Q: How does a small protein grip a site that combines greasy helical side chains, an exposed strand edge and scattered charges? The target is a bacterial BsuBI/PstI restriction endonuclease domain-containing protein.

Its sequence is: MERKMQRLPIQFAEGQKIKLSPGGQNILIKKIIKDFCSLFTPGGHAIYVRDSHSILAYYDAEKLASLGVMIEEHGKMPDVVVHHVKRNWLVLIEAVTSHGPVNPKRRQELKKLFAKSSAGLVFVTAFMDRHAMLKYLTDISWETEVWVAESPTHLIHFNGERFLGPYED

The starting 72-residue minibinder is: MRRRAVVRGLPEPSSPDRRWAAVVFPPDPDDPDDDEPEVIPFEVPADTRGSVVVYTPSGTYESPARRSPFDR

A: It has to cover the nonpolar surface while giving polar groups partners to replace water. All structures and binding outcomes here are computed predictions, not experimental measurements. Residues numbered 130 and above are the target's, and the rest are the binder's. Each candidate is compared with the reference, the best design so far.

Q: Can E38Q+F42S be regarded as beneficial for engaging the target?

A: No, it is predicted to be highly detrimental. In the starting design, E38 forms a salt bridge with R130, and F42 rests against L137, T138 and F158. The candidate cannot be placed reliably on the target, perhaps because it gives up both a charge and a large nonpolar ring.

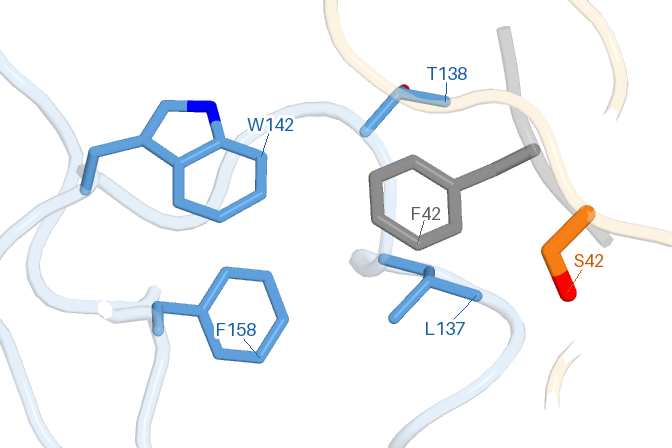
F42S, laid onto the earlier design's pose near L137, T138, W142 and F158, with the old side chain gray, the new one orange and target residues blue. These views use one predicted model apiece and draw its polar contacts as dashes; the discussion ignores those that don't recur across predictions.

Q: Up, down, or flat: binding after I40F+Y55R?

A: Up, by prediction, so this becomes the reference. I40 touches only L134, whereas F40 spreads across R130, M133, L134 and L137. R55 keeps the backbone hydrogen bond to L155 but loses tyrosine's contact with H157. Fuller coverage of the target helix is a plausible cause, though the replacements arrive together.

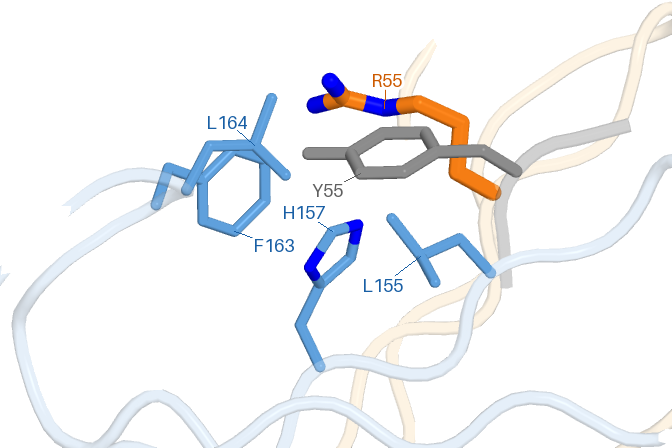
Y55R beside target residues L155, H157, F163 and L164.

Q: Assuming R49V+R55Y were built, would it beat the reference?

A: Probably not; they come out about even, and the reference stays. Valine drops the loop contact between R49 and E161, while the restored tyrosine meets H157, F163 and Y167. These changes may cancel, or neither may matter much.

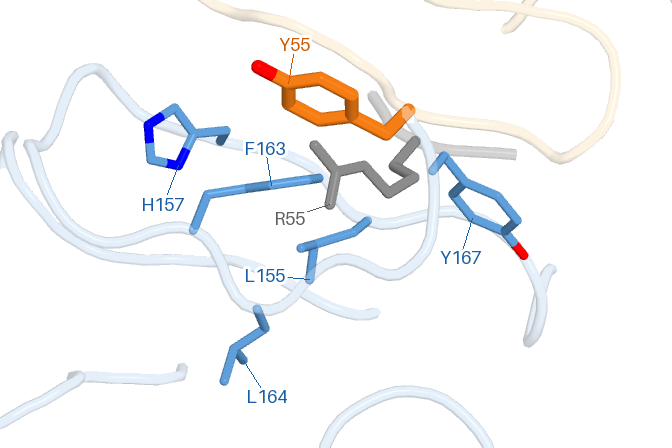
R55Y near target residues L155, H157, F163 and Y167.

Q: Tell me whether D28Y+G50W affects binding.

A: It seems to: predicted binding weakens sharply. Y28 gains a hydrogen bond to S151 where aspartate has no steady partner. G50 only grazes the target, while W50 presses against W142 and N159, and neighboring R49 loses E161. The loop may need glycine's small size or flexibility, but Y28 could also be responsible.

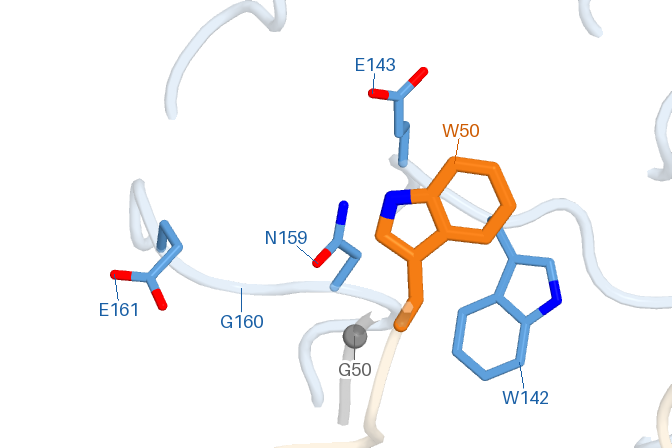
G50W among target residues W142, N159, G160 and E161.

Q: Would R55N+A65L count as beneficial?

A: No, it is predicted to be inconsequential. N55 preserves the backbone bond to L155. L65 reaches W142, which alanine does not steadily touch, but the pair brings no net gain.

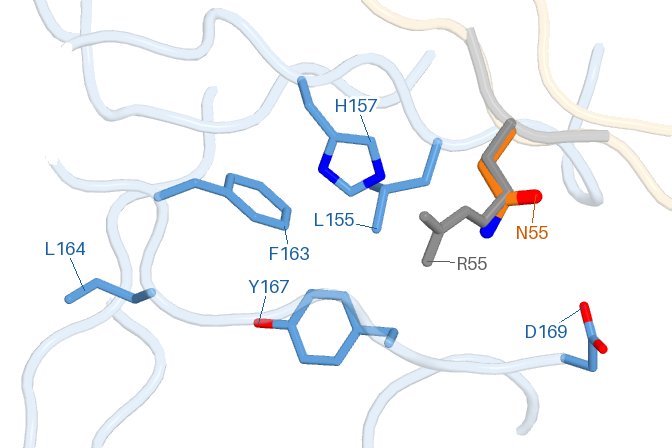
R55N with target residues L155, H157, F163 and Y167.

Q: Is binding up, down, or flat after V53K+T56P?

A: Far down, in the prediction. K53 keeps its backbone bond to H157 but loses valine's packing there. T56 lies against H154, whereas P56 merely brushes T153. Proline lacks an amide hydrogen and constrains the backbone, so it may distort the strand that pairs with the target, although lysine's share is unknown.

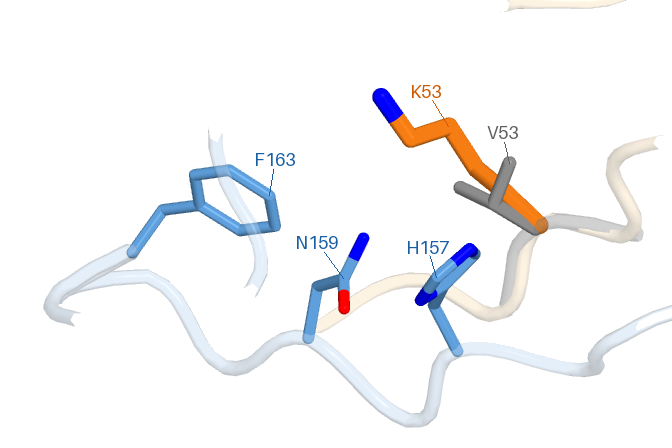
V53K beside target residues H157, N159 and F163.

Q: If V52L+V53N were built, would it outdo the reference?

A: Probably not; it is expected to fall far short. L52 touches W142 and F158 as valine does, and N53 keeps the bond to H157 while adding one to the G160 backbone. However, side-chain contact with H157 goes, V23 loses F158, and R49 loses E161. The strand may be seated less well.

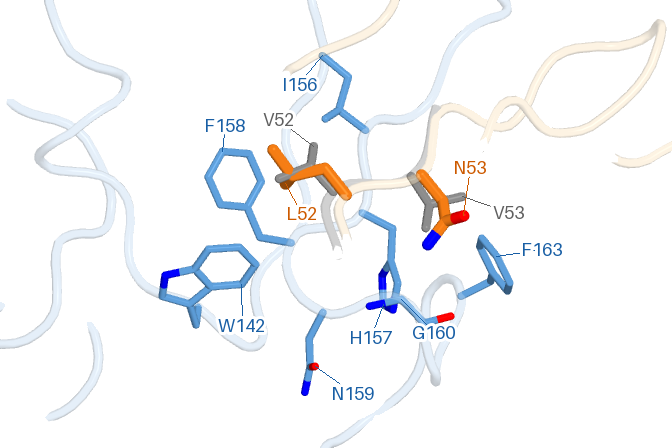
V52L+V53N near target residues W142, H157, F158 and G160.

Q: Does V23I+R55L affect how the binder holds the target?

A: It seems to: modelled binding is much weaker. I23 adds L137 to valine's partners, and L55 adds side-chain contact with L155 to its backbone bond, while F25 loses M133. Crowding around position 23 is possible, but the contacts do not explain so large a drop.

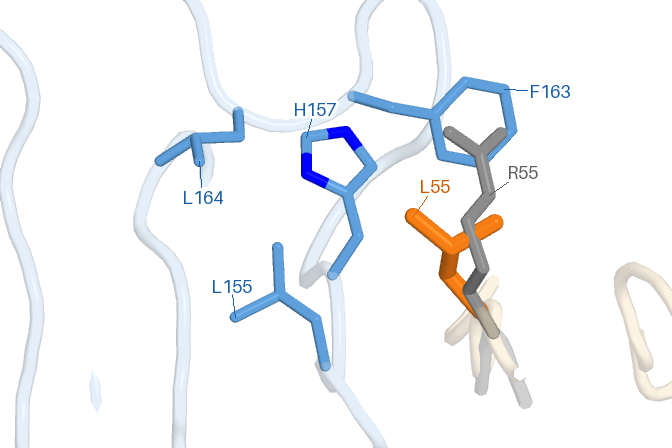
R55L beside target residues L155, H157, F163 and L164.

Q: Can E38Y+T48L be considered beneficial?

A: No, it is predicted to be detrimental. Y38 lies against R130 but cannot form glutamate's salt bridge, while L48 touches W142 just as threonine does. The lost charge pair is the likelier cause, though it is not isolated.

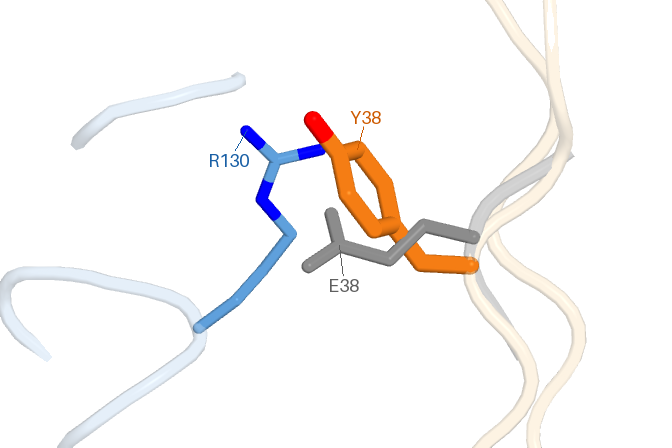
E38Y next to target residue R130.

Q: Up, down, or flat with V52S+A65H?

A: Steeply down, as computed, with no dependable bound arrangement. In the reference, V52 nestles against W142 and F158, and A65 has no steady contact. A small polar serine would plausibly cover those rings poorly, but histidine may contribute too.

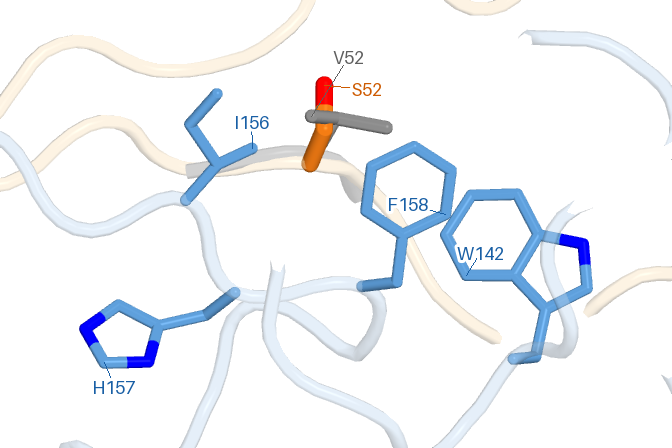
V52S with target residues W142, I156, H157 and F158.

Q: Assuming F42Y+S51Y were made, would it bind better than the reference?

A: Probably not; it is predicted to fall short. Y51 makes a backbone bond to N159 and meets F163, where the reference's serine makes only glancing contact. Y42 keeps L137 and T138 but loses F158, so its added hydroxyl may be unwelcome in that largely nonpolar patch.

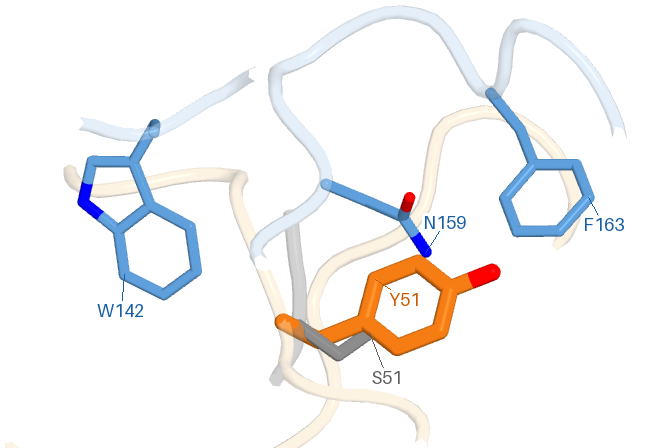
S51Y near target residues W142, N159 and F163.

Q: Tell me whether F25I+V53T changes binding.

A: It seems to: predicted binding weakens greatly, and no reliable complex emerges. In the reference, F25 spans R130, M133, H154 and I156, linking the target's helix and strand, while V53 pairs with H157. Threonine resembles valine in shape, so losing the broad ring is the more natural suspect.

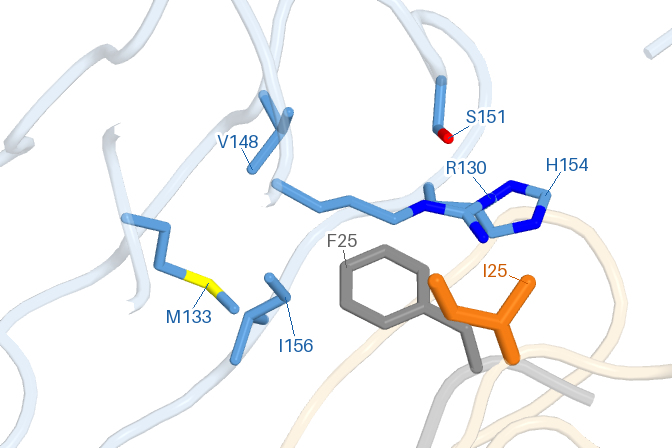
F25I, laid onto the earlier design's pose, near target residues R130, M133, H154 and I156.

Q: Can P37F+A65V be regarded as beneficial?

A: Yes, it is predicted to be beneficial, and both replacements join the reference. V65 gains contact with W142, while position 37 has no steady target contact before or after. P26 now touches H154 and hydrogen-bonds to it through its backbone, although V23 and F25 lose M133. Since L65 also reaches W142 without a net gain, that contact alone may not be the explanation; valine's shape or a loop adjustment from P37F could matter.

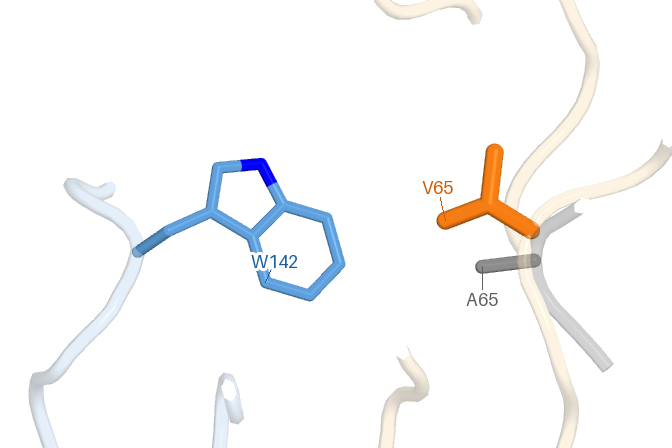
A65V next to target residue W142.

Q: Up, down, or flat: binding after V53L+R55K?

A: Flat, by prediction. L53 adds packing against H157 and N159. K55 gives up the hydrogen bond and packing that R55 makes with H157 in the current reference. Both positions keep their backbone bonds, which may be what counts most.

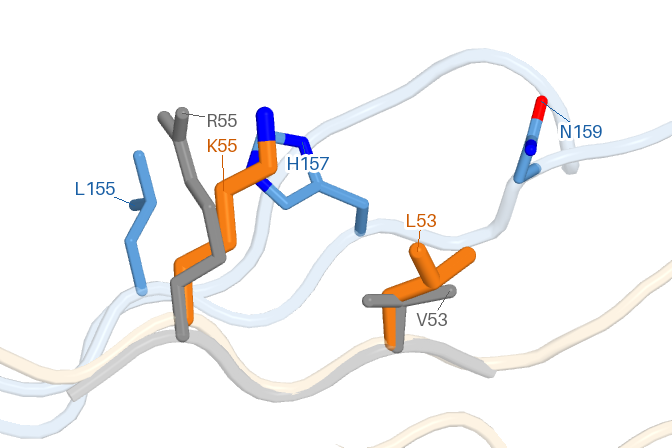
V53L+R55K beside target residues L155, H157 and N159.

Q: Would V53S+R55V, if built, beat the reference?

A: Probably not; they are expected to be about even. V55 also loses arginine's contacts with H157, and S53 adds nothing, yet the backbone bonds to L155 and H157 persist. This suggests that neither original side chain is essential.

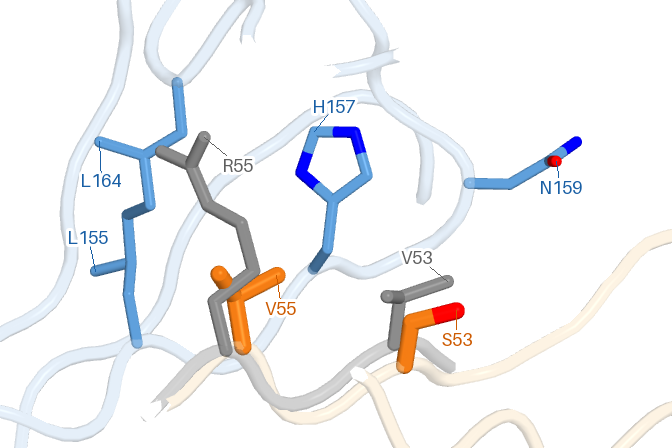
V53S+R55V with target residues L155, H157, N159 and L164.

Q: Which design comes out best overall?

A: The one carrying I40F+Y55R and P37F+A65V. It is predicted to bind far better than the start, with a confidently modelled interface.

Its sequence is: MRRRAVVRGLPEPSSPDRRWAAVVFPPDPDDPDDDEFEVFPFEVPADTRGSVVVRTPSGTYESPVRRSPFDR

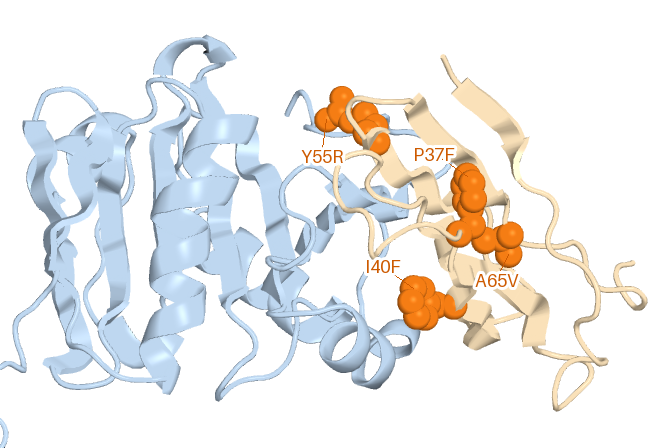
The whole final complex, with the target pale blue, the binder pale orange and the side chains changed by P37F+I40F+Y55R+A65V as orange spheres.

Q: So what does this target want from a binder?

A: The predictions favor a paired strand with closely fitted nonpolar side chains beside it. Binder positions 51, 53 and 55 make backbone bonds to N159, H157 and L155. Several side chains appear tolerated at 53 and 55, though others occur in much poorer candidates.

Phenylalanines at 25, 40 and 42 cover the helical face from R130 to T138 and reach I156 and F158. Compact valines at 23, 52 and 54 fill in along the target strand, while T48, V52 and V65 gather around W142. At the edges, an acidic residue at 38 complements R130, and P26 and T56 meet H154.

Because the replacements come in pairs, the cautions are inferences. The predictions lean against removing the rings at 25 or 42, adding a hydroxyl at 42, or neutralizing 38. They also disfavor extra bulk at 23 or 50, a larger or polar residue at 52, and proline at 56 in the pairing strand.